# Mutating an antibody against a methyltransferase domain-containing protein

The target was a methyltransferase domain-containing protein from *Fructilactobacillus sanfranciscensis*: MQLLDMGTGGGELLKKFNHPAKNTQVTEAWEPNIKLLKQTLAIEGVRVIENEHEADIPVADNSLDMITNSHAAFDAELVKQKLKQNGLFITQQVGALNNYSLSRYLDHNHQIAYPDNTLFNTVMTFEKLGFEIIYFAEYRPVMKFFDVGAIVYYASVIPWEFPDFSVENNLCELQNLAKIIHQFRSISTNEDRFIMIARKK

The starting antibody Fv, numbered sequentially along each chain: VH: QVQLVQSGAEVKKPGSSVKVSCKASGGGFKLYAIIWVRQAPGQGLEWMGRIRPLFDSTNYAQKFQGRVTITADKSTTTAYMELSSLRSEDTAVYYCARRLDFRIPKDTEDWGQGTLVTVSS VL: DIQMTQSPSTLSASVGDRVTITCRASQSVYSILAWYQQKPGKAPKLLIYKAKRLESGVPSRFSGSGSGTEFTLTISSLQPDDFATYYCQQRLELPYTFGQGTKLEIK

The two are predicted to dock like this:
Amino acid sequence: MQLLDMGTGGGELLKKFNHPAKNTQVTEAWEPNIKLLKQTLAIEGVRVIENEHEADIPVADNSLDMITNSHAAFDAELVKQKLKQNGLFITQQVGALNNYSLSRYLDHNHQIAYPDNTLFNTVMTFEKLGFEIIYFAEYRPVMKFFDVGAIVYYASVIPWEFPDFSVENNLCELQNLAKIIHQFRSISTNEDRFIMIARKK
Amino acid sequence: QVQLVQSGAEVKKPGSSVKVSCKASGGGFKLYAIIWVRQAPGQGLEWMGRIRPLFDSTNYAQKFQGRVTITADKSTTTAYMELSSLRSEDTAVYYCARRLDFRIPKDTEDWGQGTLVTVSS
Amino acid sequence: DIQMTQSPSTLSASVGDRVTITCRASQSVYSILAWYQQKPGKAPKLLIYKAKRLESGVPSRFSGSGSGTEFTLTISSLQPDDFATYYCQQRLELPYTFGQGTKLEIK
């Protein structure tokens, strides 16, 4: 069974699968993670593919039995093209409205980076491509920030939601958030998460 | 609206260096790659190198390794390409381009107007 | 480095003609290939990415096809604005090499 894990990060979830390295490929576009993977999974025999854009899948057509995707961009037509007949696409995603109130406060001109990245649009896109939708779910849990340091860290790990963020540029907003946290103990916002499992017929 | 504005034309002597600037507008500078491409008179396009400001990382075509330095200044949203040990065959129009590189949802590619560098004795 | 070879080097055609330009890679680039149009004195303009997807604002008379090592750019009904030089570029691995170009001239 040929497995590709898109945007694998440090490979932690992939290691839990315990799939043979010679039948495992990963893509990664985030340079710190690429450096880590070359020192870890690549040594174990996993093919590590450095792609320019997360959605790229530089493998042969109809070559994969399963594609897994945790929080990475994807192109549904490309996913279909690379899967074998009856192959599975499994994705868990951070949806379009993830922590929107915080993003909007830090940037009054904030535009949702991936407005079509919703469960509904994803399911409909794969249905139109002829996939069988085996499973889907979504939920919006509360996320709390107890200090501005946590907010600064959060913005640093998801820079596509905060393209012009810096402590220097956002000092006034961070000072105001610090006052709010001091008075009310935390700031709450909502995550937006969904999962889908689809089979290429 | 994204615009890339390059510095003006230059005339250089063999053995010297040139530094071309590329000022980007429209926000999100740290998230896009800036690439440099040149075109000698009557010739095709030649990929020179890339900088990713988010990672402060560069990649160069082997042909230019050791002679080219690409940098970026996030505070001024400006990229620079410096080519040293100039030769007559380095006479070309030098372009910068801003390209979707990671997961930026807007799939646009923007090019600077080009900078003519003439190397003559 | 992946070598990109275009053919023909020059193509003469009339308004209304259907034209095709080919691009061959020295090894598979899967579908990670772009086509550019360039007019004299202007920067290149992206037409097609991922082998066959039209960039926003590109007329539907342009189409791309192919995968692996062989790719085709087709203009279904040539217009006066289409006389230019066309380049393919692979974006699979660094350096992202261009083809040598195909000059499309008015007959």

All structures and effects on binding were computed, not measured.

## 1. Heavy Arg50

Heavy arginine 50, which grazed target Glu52 from CDR-H2, was mutated to valine. This was predicted to impair binding. Valine made no steady contact, and light Ser31 lost its hydrogen bond to target Gln81. A positive charge beside the glutamate may have mattered despite the marginal contact.

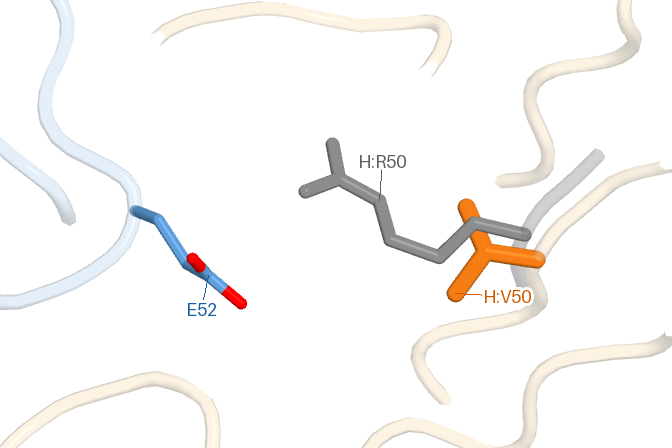
Heavy arginine 50 to valine near target Glu52, with the old side chain gray, the new one orange and the target blue. Each close-up shows one of several predicted models, with close polar atoms joined by dashes; only those that persist from model to model count as bonds in the text.

## 2. Heavy Arg52, light Ile32 and Leu92

Three mutations came together: heavy arginine 52 to lysine, light isoleucine 32 to tyrosine and light leucine 92 to glutamate. The arginine had formed a salt bridge with target Glu31, and both light residues rested against target Pro58.

Predicted affinity was far lower, and the antibody could not be placed reliably. Lysine's shorter reach, tyrosine's bulk or a new acid near target Asp56 could each have contributed.

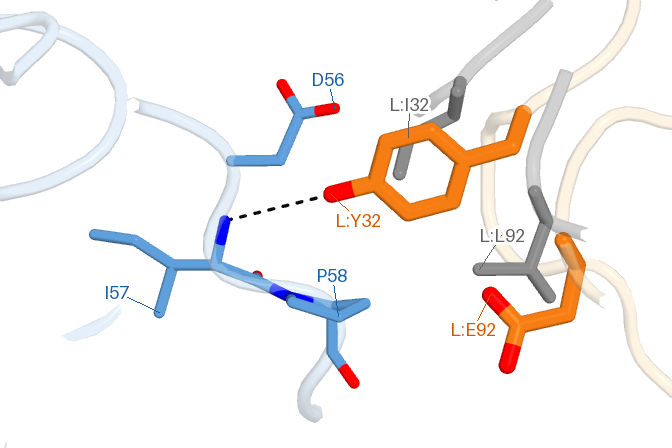
Light isoleucine 32 to tyrosine and leucine 92 to glutamate, with target Asp56, Ile57 and Pro58.

## 3. Heavy Phe29 and Pro105, light Tyr30 and Ser31

The heavy mutations were phenylalanine 29 to histidine and proline 105 to tyrosine; the light ones were tyrosine 30 to methionine and serine 31 to leucine. Heavy Phe29 had no steady contact, while heavy Pro105 met target Tyr114. Light Tyr30 covered target Pro58, Val59 and Ala60, and light Ser31 hydrogen-bonded to target Gln81.

The combination was predicted to impair binding severely. With no dependable bound structure, the cause stayed unclear, though leucine cannot supply serine's side-chain hydrogen bond.

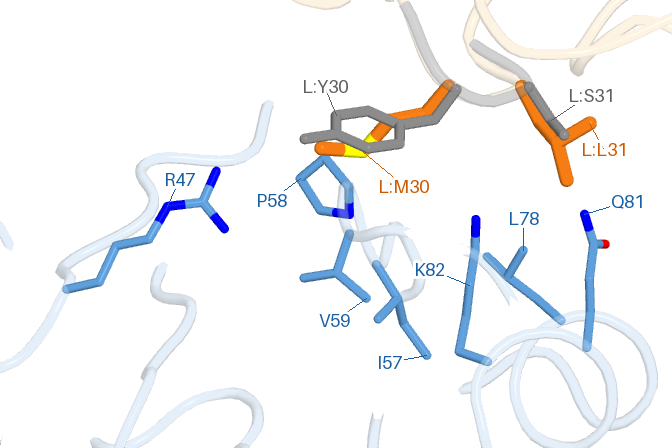
Light tyrosine 30 to methionine and serine 31 to leucine, overlaid on the reference pose near target Pro58, Val59 and Gln81.

## 4. Heavy Leu31 and Phe55, light Tyr96

This variant took heavy leucine 31 to serine, heavy phenylalanine 55 to lysine and light tyrosine 96 to asparagine. On the target, the leucine had touched Pro159, Trp160 and Pro163; the phenylalanine, Trp30, Glu31 and Pro32; and the tyrosine, Glu52.

Predicted affinity fell. Serine lost contact, lysine kept only target Trp30, and asparagine hydrogen-bonded to target Glu52. Lost nonpolar packing probably outweighed the polar gains.

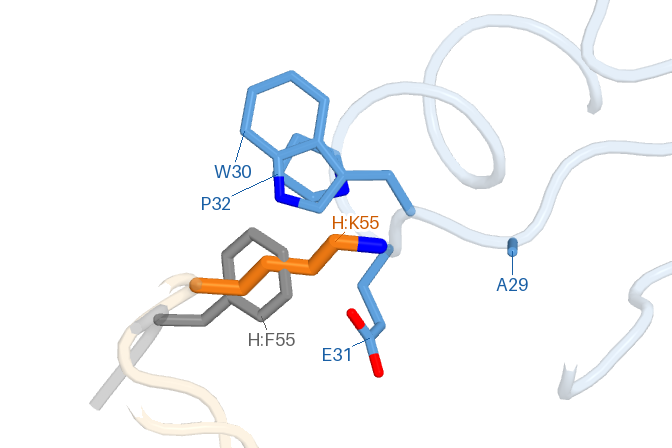
Heavy phenylalanine 55 to lysine beside target Trp30, Glu31 and Pro32.

## 5. Heavy Gly28

In CDR-H1, heavy glycine 28, whose backbone hydrogen-bonded to target Asp164, became glutamine. The mutation was predicted to impair binding. Glutamine gave up that bond and leaned on target Pro163, which heavy Lys30 and Leu31 no longer touched. The loop may have needed glycine's small size or flexibility.

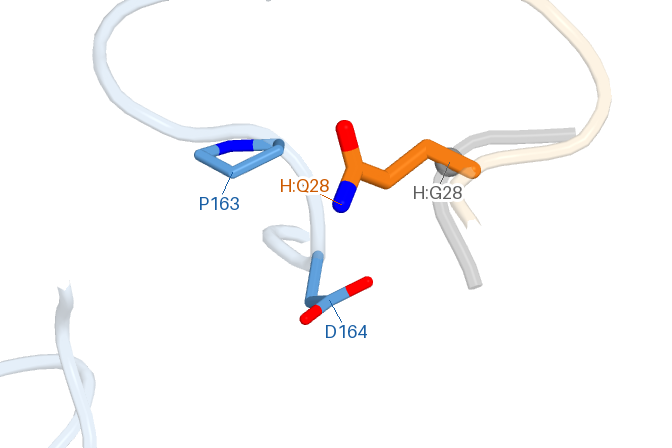
Heavy glycine 28 to glutamine near target Pro163 and Asp164.

## 6. Heavy Asp101 and Thr108, light Tyr96

Heavy aspartate 101 to valine was combined with heavy threonine 108 to leucine and light tyrosine 96 to proline. The aspartate had sat near the like-charged target Glu52, which the tyrosine touched; the threonine had no steady contact.

Predicted affinity was higher, and this became the reference. Valine formed a backbone hydrogen bond with target Glu54, and heavy Arg52 gained a salt bridge to target Glu52. The new leucine and proline made no lasting contact. Relief of charge repulsion was a plausible reason, though no mutation was tested alone.

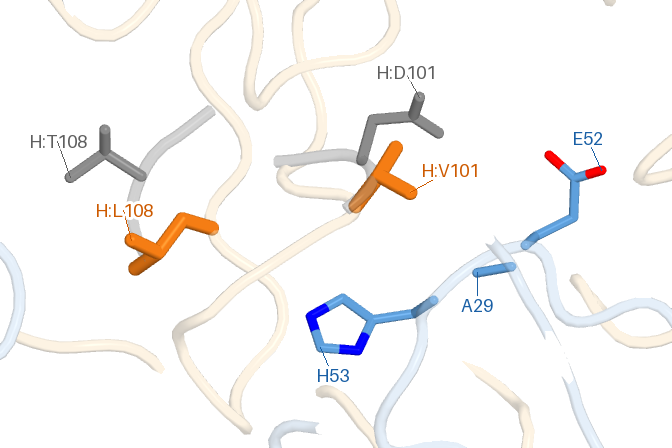
Heavy aspartate 101 to valine and threonine 108 to leucine, with target Ala29, Glu52 and His53.

## 7. Light Arg91

Light arginine 91, salt-bridged to target Asp56 from CDR-L3, was mutated to lysine. This was predicted to improve binding and was carried forward. Lysine lost the bridge and only skimmed target Glu52. However, heavy Val101 now packed against target Glu52 and His53, and the heavy Leu100 backbone hydrogen-bonded to that histidine. The smaller cation perhaps let CDR-H3 settle closer.

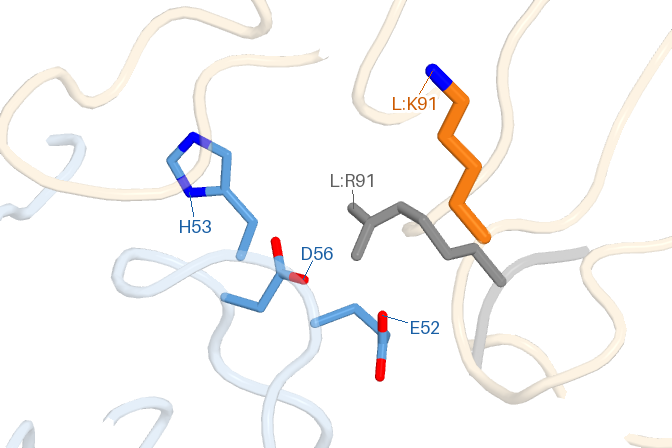
Light arginine 91 to lysine among target Glu52, His53 and Asp56.

## 8. Heavy Gly27

Heavy glycine 27, just within reach of target Asp164, became asparagine. Predicted affinity was essentially unchanged, so the reference stayed. Asparagine lay against that aspartate while heavy Pro105 lost target Phe74, with no evident net benefit.

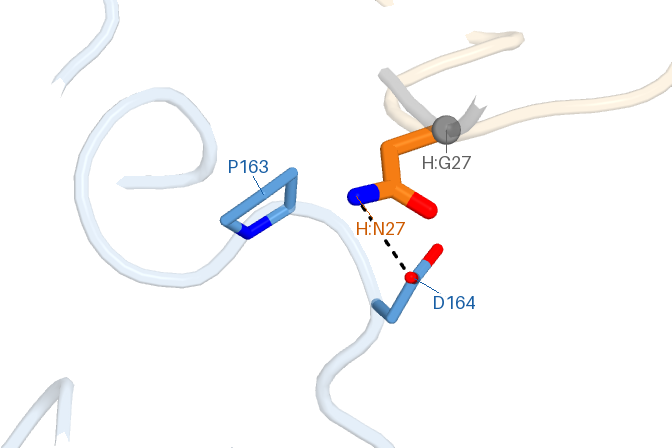
Heavy glycine 27 to asparagine near target Pro163 and Asp164.

## 9. Heavy Pro53, Leu54 and Leu100, light Pro96

The heavy mutations were proline 53 to valine, leucine 54 to phenylalanine and leucine 100 to lysine, joined by light proline 96 to serine. Neither proline had a steady contact. Heavy Leu54 touched target Trp30 and Pro159, and the heavy Leu100 backbone bonded to target His53.

Together they were predicted to improve binding, making this the new reference. Phenylalanine kept both partners, and heavy Lys30 reached target Pro159. The new lysine only brushed target His53; valine and serine stayed clear. An aromatic ring may have suited the tryptophan and proline, and added positive charge the acidic surface, but neither was isolated.

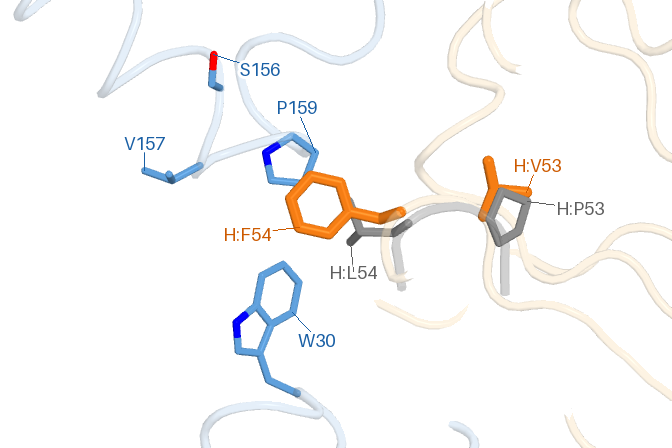
Heavy leucine 54 to phenylalanine and proline 53 to valine, near target Trp30 and Pro159.

## 10. Heavy Arg103, Ile104 and Asp107

Heavy CDR-H3 received arginine 103 to isoleucine, isoleucine 104 to arginine and aspartate 107 to serine. The arginine had hydrogen-bonded to target Glu54 and His71 and lain against target Trp160. The isoleucine bonded through its backbone to target His53 and touched target Ala113; the aspartate grazed the same histidine.

Predicted affinity dropped sharply. The new isoleucine and arginine both met target Tyr114 without those hydrogen bonds, serine made no contact, and heavy Val101 lost its packing. The loop had apparently shifted.

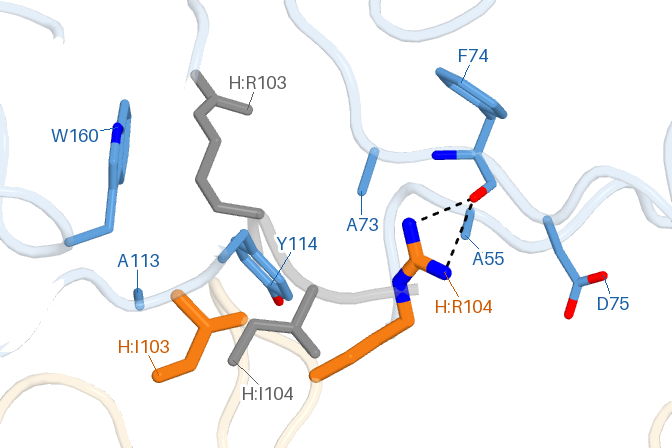
Heavy arginine 103 to isoleucine and isoleucine 104 to arginine, near target Ala113, Tyr114 and Trp160.

## 11. Heavy Ile104

Heavy isoleucine 104, in contact with target His53 and Ala113, was shortened to valine. Predicted affinity held about level, and the reference was retained. Valine kept the backbone bond to the histidine but lost the alanine, suggesting that this packing contributed little.

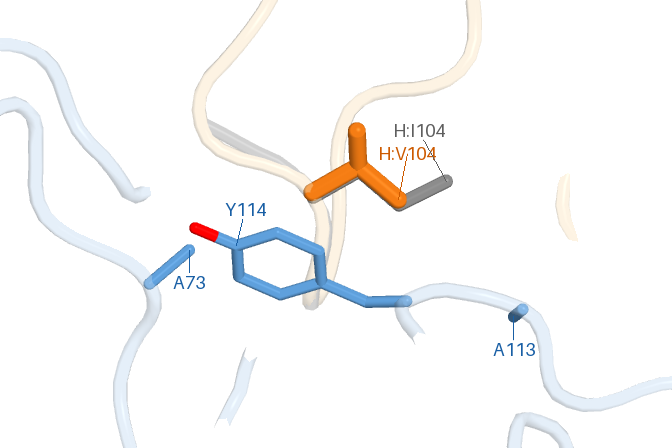
Heavy isoleucine 104 to valine beside target Ala73, Ala113 and Tyr114.

## 12. Heavy Arg52 and Phe55, light Tyr30 and Ile32

Heavy arginine 52 to proline and phenylalanine 55 to glycine accompanied light tyrosine 30 to aspartate and isoleucine 32 to phenylalanine. On the target, the arginine had bridged Glu31 and Glu52 and bonded to nearby backbone, while the phenylalanine covered Trp30 through Pro32. The tyrosine covered Pro58 through Ala60, and the isoleucine met Asp56 and Pro58.

Predicted affinity was much lower, with no trustworthy binding arrangement. Removing a charged anchor and two aromatic contacts at once was probably too disruptive.

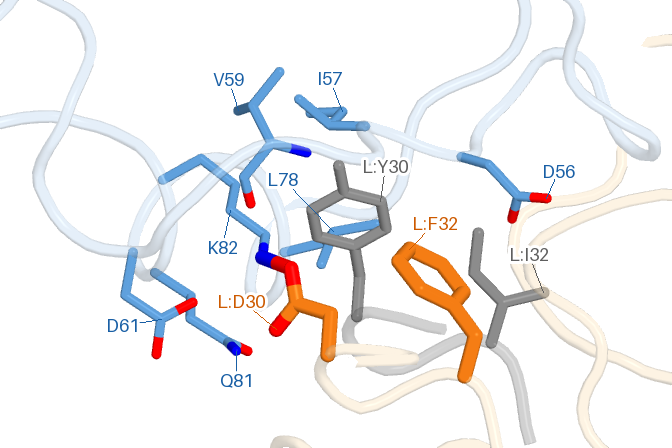
Light tyrosine 30 to aspartate and isoleucine 32 to phenylalanine, near target Asp56, Val59 and Asp61.

## 13. Light Ile32

Light isoleucine 32, which touched target Asp56 and Pro58, became serine. This made little difference to predicted affinity and was not kept. Serine reached neither residue, so that packing seemed dispensable.

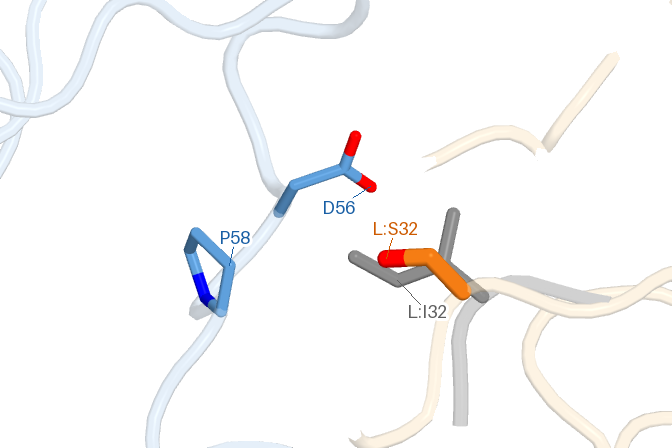
Light isoleucine 32 to serine beside target Asp56 and Pro58.

## 14. Heavy Val101 and Arg103, light Lys91 and Ser96

Heavy valine 101 to glutamate and arginine 103 to methionine were paired with two reversions, light lysine 91 to arginine and serine 96 to tyrosine. The valine had engaged target Glu52 through Glu54, and the arginine target Glu54, His71 and Trp160. The lysine skimmed target Glu52; the serine had no steady partner.

The set was predicted to impair binding. The restored arginine bridged target Asp56 and the tyrosine bonded to target Glu52. But methionine traded its predecessor's partners for target His53 and Tyr114, and glutamate put negative charge back beside target Glu52. Either heavy mutation could have contributed, as could reversing the gain from variant 7.

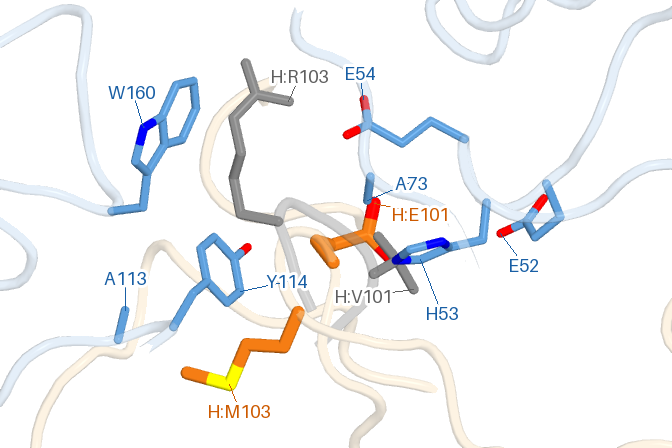
Heavy arginine 103 to methionine and valine 101 to glutamate, with target Glu52, His53, Tyr114 and Trp160.

## 15. Heavy Gly28, Leu31, Ile104 and Pro105

The heavy chain received glycine 28 to lysine, leucine 31 to tryptophan, isoleucine 104 to methionine and proline 105 to tyrosine. Their respective target partners had been Asp164; Pro159, Trp160 and Pro163; His53 and Ala113; and Asp75 and Tyr114.

Predicted affinity fell steeply, leaving the reference in place. Lysine lost the backbone bond and touched target Pro163, as glutamine had in variant 5, while tryptophan lost that proline. Methionine only packed against target His53, and tyrosine made no steady contact. The larger side chains may have displaced both loops.

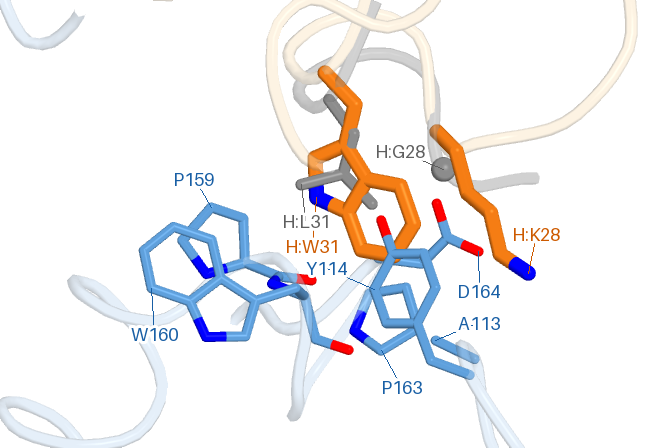
Heavy leucine 31 to tryptophan and glycine 28 to lysine, near target Pro159, Trp160, Pro163 and Asp164.

## What the predictions favored

The best design was variant 9, which included the gains of variants 6 and 7 and had far higher predicted affinity than the start: VH: QVQLVQSGAEVKKPGSSVKVSCKASGGGFKLYAIIWVRQAPGQGLEWMGRIRVFFDSTNYAQKFQGRVTITADKSTTTAYMELSSLRSEDTAVYYCARRKVFRIPKDLEDWGQGTLVTVSS VL: DIQMTQSPSTLSASVGDRVTITCRASQSVYSILAWYQQKPGKAPKLLIYKAKRLESGVPSRFSGSGSGTEFTLTISSLQPDDFATYYCQQKLELPSTFGQGTKLEIK

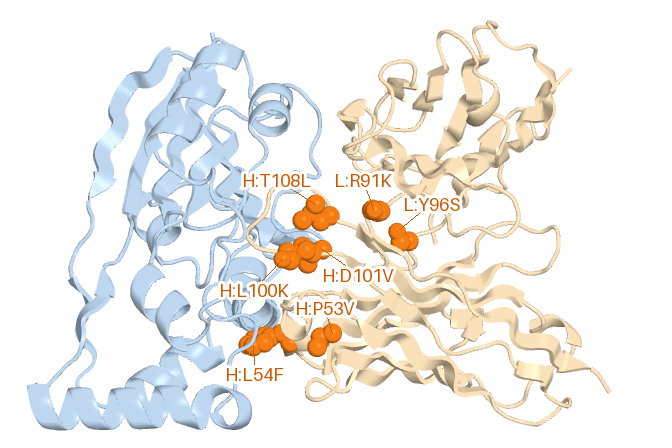
The final complex, with the target pale blue, the antibody pale orange and side chains differing from the start as orange spheres.

The predictions favored positive charge facing the target's acids: heavy Arg50 at Glu52, heavy Arg52 at Glu31 and Glu52, and light Lys50 and Arg53, never mutated, at Asp75. At light 91, lysine was preferred even at the cost of a salt bridge.

Nonpolar side chains covered the target's tryptophans and prolines: heavy Leu31 at Pro159, Trp160 and Pro163, heavy Phe54 and Phe55 around Trp30, and light Tyr30 at Pro58. CDR-H3 hydrogen-bonded through its backbone to target His53 and Glu54, with uncharged heavy Val101, and with heavy Arg103 reaching target His71. Heavy 104 and light 32 tolerated smaller residues.

The predictions argued against replacing heavy Gly28 or Arg50. From combined mutations only, they also disfavored an acid at heavy 101, losing heavy Arg52 or Arg103, stripping the nonpolar contacts, and adding bulk at heavy 105 or light 32.